# A nanobody on the strands of a DUF1579 protein

The surface this nanobody covers is a patch of strands and adjoining loops, with exposed aromatic rings among charged and polar side chains. It belongs to a DUF1579 domain-containing protein from Bacillota.

Target: MNEKALTAWLGQWEIERKDSNGKIIEVARLRPNHITDVGLNMFRDFLLGNISDGEIKYVVLGNSATVPADSDALLGAEQFRKQVTFQAADQATTGKLYTELYIADTEANGFKTEEIGWFAGASATGTANSGIMIARVLYSRQKTNLESWTIRRTDTIARG

Starting nanobody: QVQLVESGGGLVQPGGSLRLSCAASGSISSMFLIGWYRQAPGEQRESVASMFSWGGELYADSVKGRFTISRDNAKNTVALQMNSLKPEDTAVYYCHALSKEDKKGTQYWGQGTQVTVSS

Computed backbone of the complex, before any changes:
């Protein structure tokens, strides 16, 4: 029997694309996603004292359109990763935080994005496929050097 | 360093309106969010309304439909239009900003402006 309905760890994400003049091309907001099995186990292991680093460190783009599953531990085909450029606690809502990645017009070009992943923990480095992937979503868009992207993630650790 | 200065507070009767303004000494277009908090005597400071760098707005449930946040990037100001004021809106109102000047963010707070709703 699977537990139903509410989770204690809720994720949402959004993306803002701007052209070379800073004009907003697209804002896609409030797109929910599931936390992966390995993400939930990371949180469990933190509470057990088996790990001490659960920081969300990298946002990662890939070009696999395979449907996300809770059991995913990696992107299907990683193409680009970058260390998050901003992170902060929400100042009003208990247990809510923001994580942001800015991707400049010169970055992440030359492939079609089909997936986005968030990678955490001490093992998350600049090396492809490193870290604990806490979430994976589908987003289909070819980036060019005519635009920049800002990818934001909102995580809420809430009472069930 | 960014300095935030509030104005527009005062005494108003229930059902009345006030417009608060927050002037910033630095660019507000570079903030992750800017908005308003309030604190009544003996209570914790609470968020009232926030405007995010992408234009999103967030309101406390108790003020939705009555309060409207807006900003003027050219004047480096953020305003809070408060309509249909109630005695429970009585508080010191603070302008607040969270800067993206470093990865973890830097918070800025104004000194506060008193709003009193009483007949």
């Amino acid at each position: 029997m699977n537990e139903k309905a509410l989770t204690a760890w809720l994720g949402q994400w959004e993306i803002e694309r701007k052209d070379s003049n800073g004009k907003i091309i697209e804002v896609a907001r409030l797109r929910p996603n599931h936390i992966t099995d390995v993400g939930l186990n990371m949180f469990r292991d933190f509470l057990l004292g088996n790990i001490s680093d659960g920081e969300i460190k990298y946002v990662v783009l890939g070009n696999s359109a395979t449907v996300p599953a809770d059991s995913d531990a990696l992107l299907g085909a990683e193409q680009f990763r970058k260390q998050v450029t901003f992170q902060a606690a929400d100042q009003a809502t208990t247990g809510k935080l923001y994580t942001e990645l800015y991707i400049a017009d010169t970055e992440a070009n030359g492939f079609k994005t089909e997936e986005i992943g968030w990678f955490a923990g001490a093992s998350a480095t600049g090396t492809a496929n490193s870290g604990i992937m806490i979430a994976r979503v589908l987003y289909s868009r070819q980036k060019t050097n005519l635009e920049s992207w800002t990818i934001r993630r909102t995580d809420t650790i809430a009472r069930g | 360093q960014v300095q935030l200065v509030e104005s527009g507070g005062g005494l108003v009767q229930p059902g009345g309106s006030l417009r608060l303004s927050c002037a910033a000494s630095g660019s507000i277009s570079s903030m992750f969010l800017i908005g308003w908090y309030r604190q009544a005597p003996g209570e914790q400071r609470e968020s009232v309304a926030s405007m995010f760098s992408w234009g999103g707005e967030l309101y406390a449930d108790s003020v939705k439909g009555r309060f409207t946040i807006s900003r003027d990037n050219a004047k480096n100001t953020v305003a809070l239009q408060m309509n249909s004021l109630k005695p429970e809106d009585t508080a010191v109102y603070y302008c607040h900003a969270l800067s993206k000047e470093d990865k973890k963010g830097t918070q800025y707070w104004g000194q506060g402006t008193q709003v009193t709703v009483s007949s």

All structures and binding outcomes here are computed, and none is measured. Numbering is sequential along each chain, not an antibody scheme. Each design is built on and compared with the current lead, initially the starting nanobody. Replacements are always in the binder.

## The CDR loops around target F86 and E100

Problem: Is K100E predicted to impair binding?

Solution: Yes, severely. Binder K100 in CDR3 lies against target F86 and forms a salt bridge with target E100. The variant has no reliable pose, plausibly because two acids would repel.

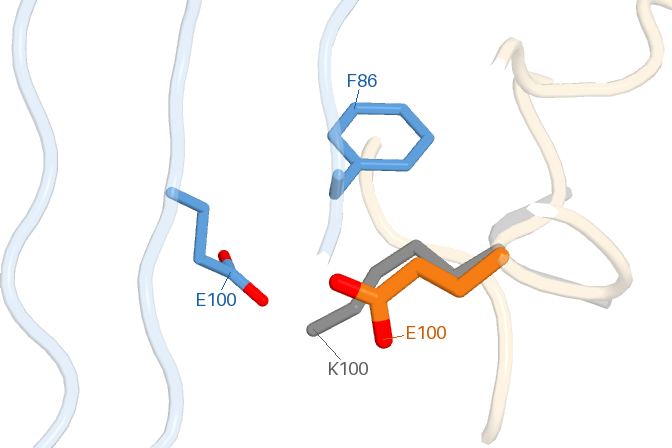
K100E beside target F86 and E100, with the old side chain gray, the new one orange and target residues blue. The close-ups each come from a single predicted structure, whose polar contacts are dashed; the text goes by what most predictions agree on, which may be fewer bonds.

Problem: Is predicted binding worse or better with F32Y, D102S and K104P?

Solution: Far worse, with no dependable pose. In the lead, CDR1's F32 rests on target F86 and Y98. In CDR3, D102 grazes target F86, while K104 pairs with target E55 and hydrogen-bonds to target Q87. Proline cannot supply those side-chain bonds, but no replacement can be blamed individually.

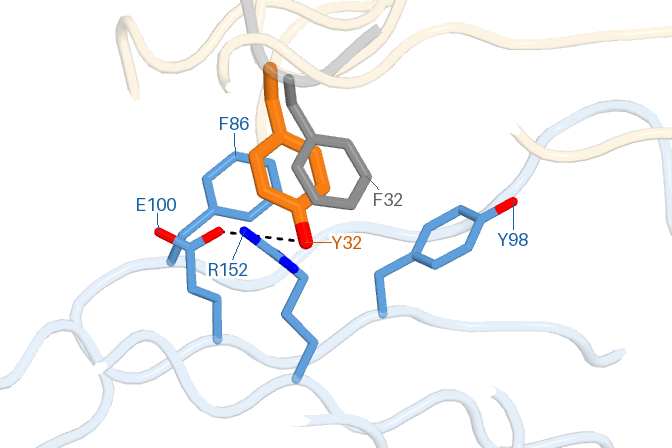
F32Y near target F86, Y98, E100 and R152.

Problem: Would I regret ordering G56R, E57K and K100R together?

Solution: No, predicted binding improves. Binder R100 keeps the F86 contact and E100 salt bridge, despite nearby target R152. In CDR2, R56 reaches the like-charged target R29, position 57 still makes no steady contact, and W54 trades packing on R29 for a hydrogen bond to target E14. The credit cannot be divided, and all three enter the lead.

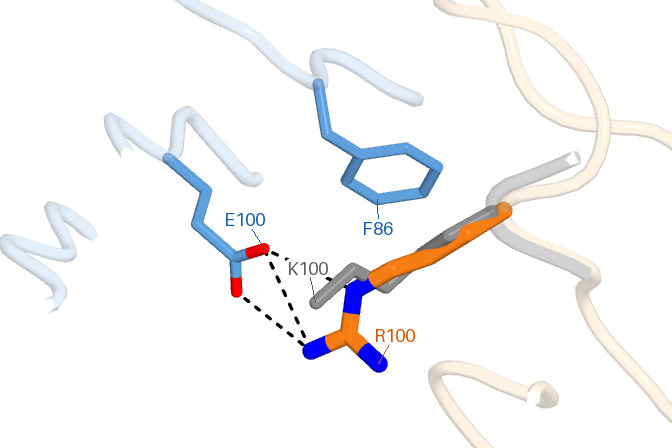
K100R with target F86 and E100.

Problem: How would you describe the predicted impact of F32W?

Solution: Negative. Tryptophan keeps target F86 and Y98, adds A88 and hydrogen-bonds to E100. However, binder L98 loses target A88, R56 loses its packing on target R29, and Q107 loses a hydrogen bond to target Q91. The larger ring may displace its neighbours.

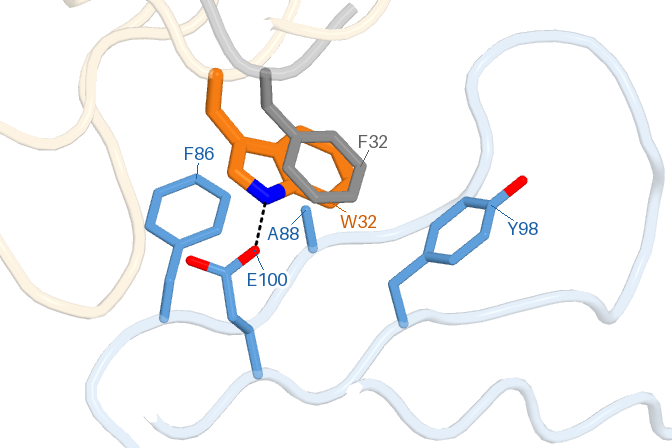
F32W among target F86, A88, Y98 and E100.

## CDR3 and the target's F86–A92 stretch

Problem: Should Q107N go into affinity maturation?

Solution: Yes, it boosts predicted binding and joins the lead. The shorter CDR3 amide still touches target Q91 but gives up its hydrogen bond, while binder framework Y37 gains one to the backbone of target A92. Perhaps the shorter side chain lets this edge settle better.

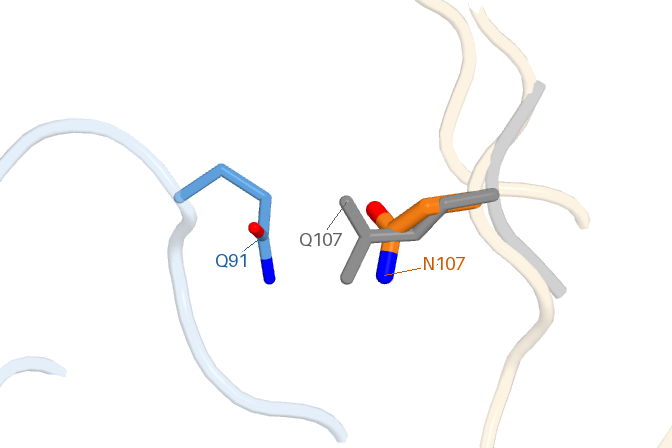
Q107N next to target Q91.

Problem: Is R100D expected to impair binding?

Solution: Yes, greatly. Aspartate still touches target F86, but like charges replace the salt bridge with target E100, and contacts with target Q87, Q91 and A92 are lost elsewhere. As with K100E, repulsion is the likely cause.

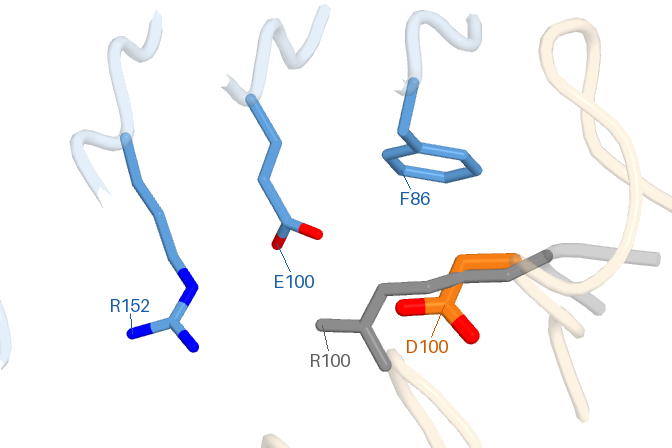
R100D near target F86, E100 and R152.

Problem: Is modelled binding worse or better with L98Y?

Solution: Much worse. Binder L98 in CDR3 nestles against target F86 and A88. Tyrosine yields no trustworthy pose, suggesting too little room for its ring.

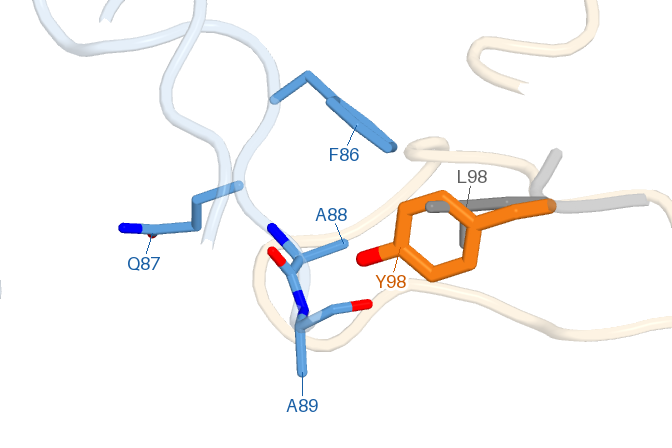
L98Y laid onto the lead's pose, with target F86, Q87, A88 and A89.

## The charged patch at target E14, E100 and R152

Problem: Would I regret ordering W54H, R56G and K103W together?

Solution: Probably, as predicted binding falls sharply. Histidine keeps binder W54's hydrogen bond to target E14 and adds one to R152. Glycine forfeits the salt bridge that binder R56 makes with E14 in the current lead. Binder W103 retains the backbone bond to target Q87 but leaves V84. The lost charge pair may matter, though nothing isolates it.

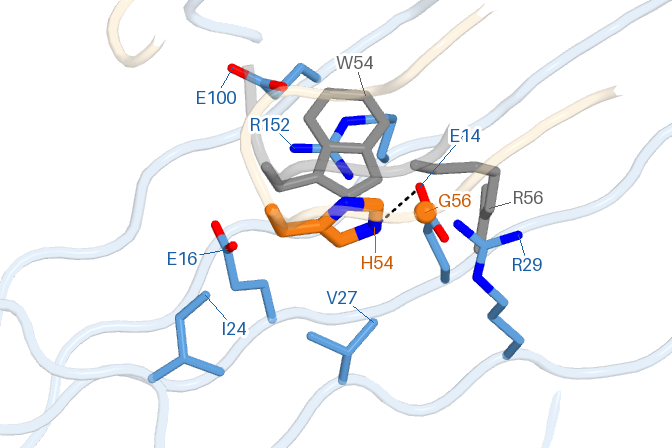
W54H and R56G near target E14, E16, R29 and R152.

Problem: How would you describe the predicted impact of R100Y?

Solution: Strongly negative, with no convincing pose. Tyrosine could in principle stack on target F86, but cannot form arginine's salt bridge with target E100. Three uncharged or acidic substitutes now point to a need for positive charge.

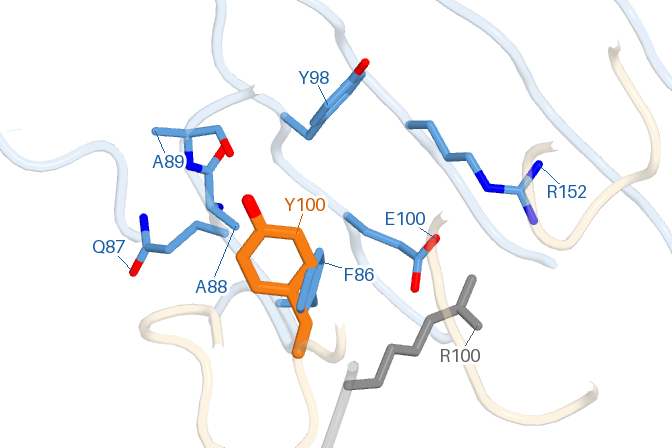
R100Y laid onto the lead's pose, near target F86, Y98, E100 and R152.

## The aromatic pair, target F86 and Y98

Problem: Should F32V, F52M and S99Q go into affinity maturation?

Solution: No, together they badly undermine predicted binding. Binder F32 touches target F86, Y98 and E100 in the lead, whereas valine reaches only F86. In CDR2, M52 preserves F52's contact with target Y98, and in CDR3, Q99 loses serine's faint touch on F86. Removing two rings may hollow out the interface, but the effects are inseparable.

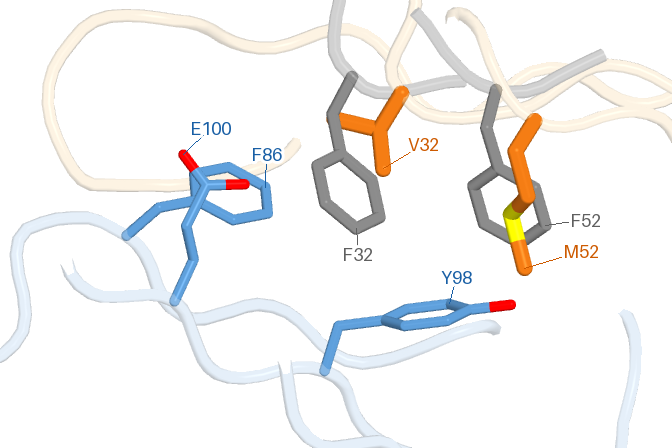
F32V and F52M with target F86, Y98 and E100.

Problem: Is F52L predicted to impair binding?

Solution: Yes. Phenylalanine sits against target Y98, which leucine only brushes. Binder Y37 also loses target A92, and R56 its salt bridge with target E14. A flat ring probably spans this gap better.

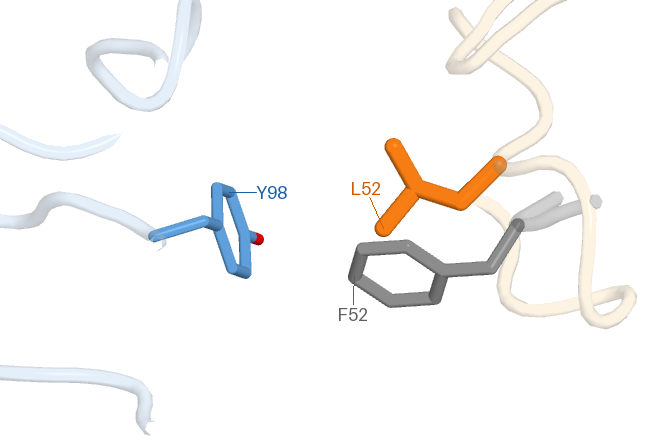
F52L beside target Y98.

Problem: Is predicted binding worse or better with D102W?

Solution: Far worse. Binder D102 hardly meets target F86, and tryptophan finds no steady partner. Binder Y37 and H96 lose their packing on target Q91 as other contacts form, but these shifts do not clearly explain so large a drop.

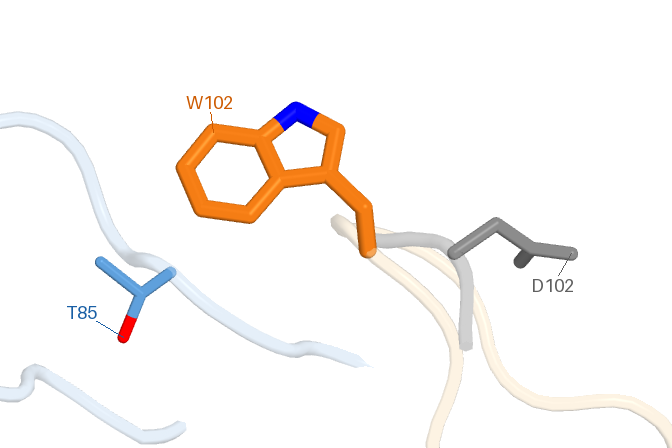
D102W near target T85.

Problem: Would I regret ordering F32L?

Solution: Probably, since predicted binding weakens. Leucine holds target F86 and Y98 but no longer reaches E100, though binder L33 and L98 gain contact with target Y98. With tryptophan also worse, phenylalanine's size and shape seem the closest fit.

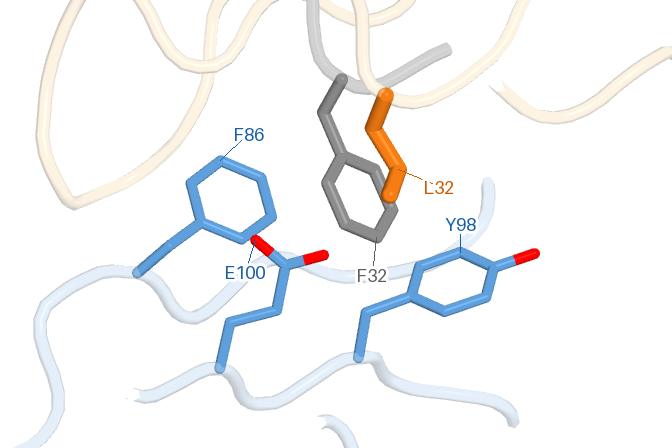
F32L with target F86, Y98 and E100.

## Along the strand through target Q87

Problem: How would you describe the predicted impact of M31F, K103S and K104R?

Solution: Negligible, so the lead stands. Binder position 31 in CDR1 has no steady contact either way. S103 loses target V84 but keeps the backbone bond to Q87, which needs no particular side chain. R104 drops lysine's hydrogen bond to Q87 but preserves the salt bridge with target E55.

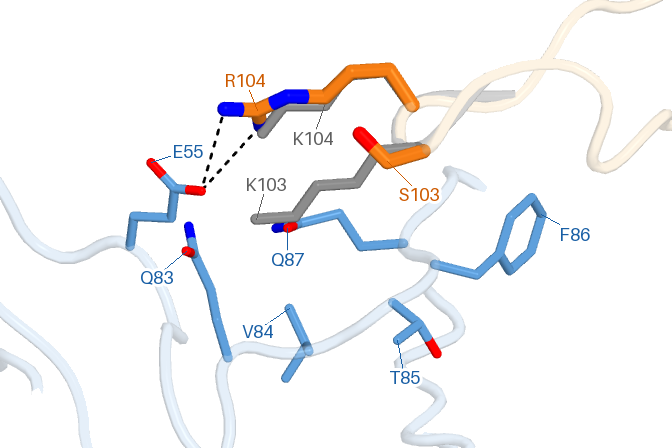
K103S and K104R near target E55, V84 and Q87.

Problem: Should L98I go into affinity maturation?

Solution: Yes, it improves predicted binding and is kept. Isoleucine moves from target F86 and A88 to D90 and Y98. Binder L33 gains target Y98, H96 gains A92, and K103 hydrogen-bonds to the V84 backbone, while Y37 loses its Q91 packing and A92 hydrogen bond. Earlier branching may let the side chain fit better without tyrosine's bulk.

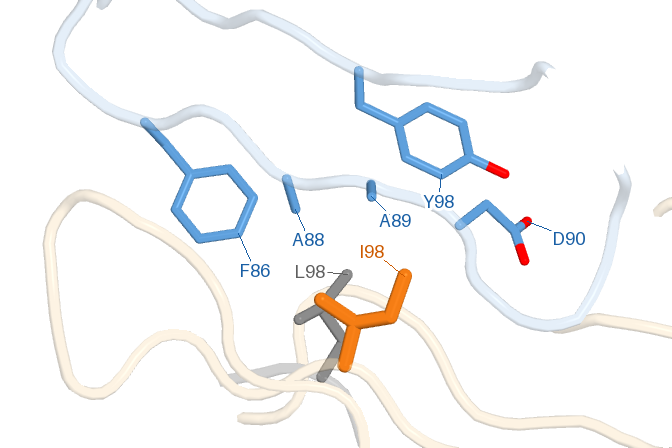
L98I among target F86, A88, D90 and Y98.

## What this surface wants

The best design carries G56R, E57K, L98I, K100R and Q107N. Its modelled interface is confident, and its predicted binding is far better than at the start.

Final nanobody: QVQLVESGGGLVQPGGSLRLSCAASGSISSMFLIGWYRQAPGEQRESVASMFSWGRKLYADSVKGRFTISRDNAKNTVALQMNSLKPEDTAVYYCHAISREDKKGTNYWGQGTQVTVSS

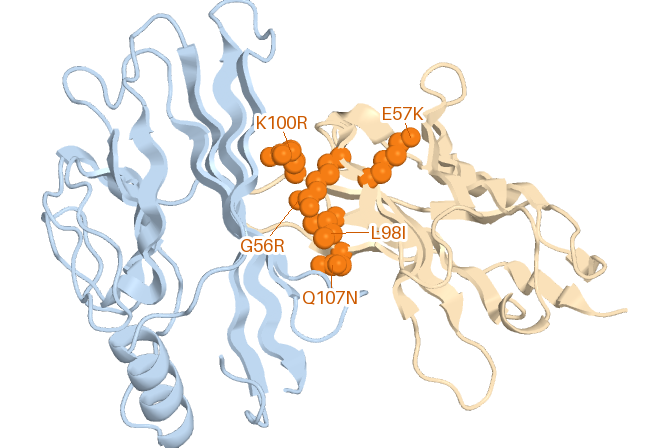
The final complex, target pale blue and binder pale orange, with side chains that differ from the start as orange spheres.

The predictions favor phenylalanine at binder 32 against target F86 and Y98, phenylalanine at 52 and isoleucine at 98 against target Y98, and a positive side chain at 100 facing target E100. They prefer asparagine to glutamine at 107, beside target Q91. Binder W54 and R56 engage target E14, although neither is tested alone, and binder 103 and 105 hold target Q87 through backbone bonds. Binder positions 31, 103 and 104 tolerate the combination of phenylalanine, serine and arginine.

The predictions argue against acids or tyrosine at binder 100, tyrosine at 98, tryptophan at 32 or 102, and leucine in place of the ring at 32 or 52.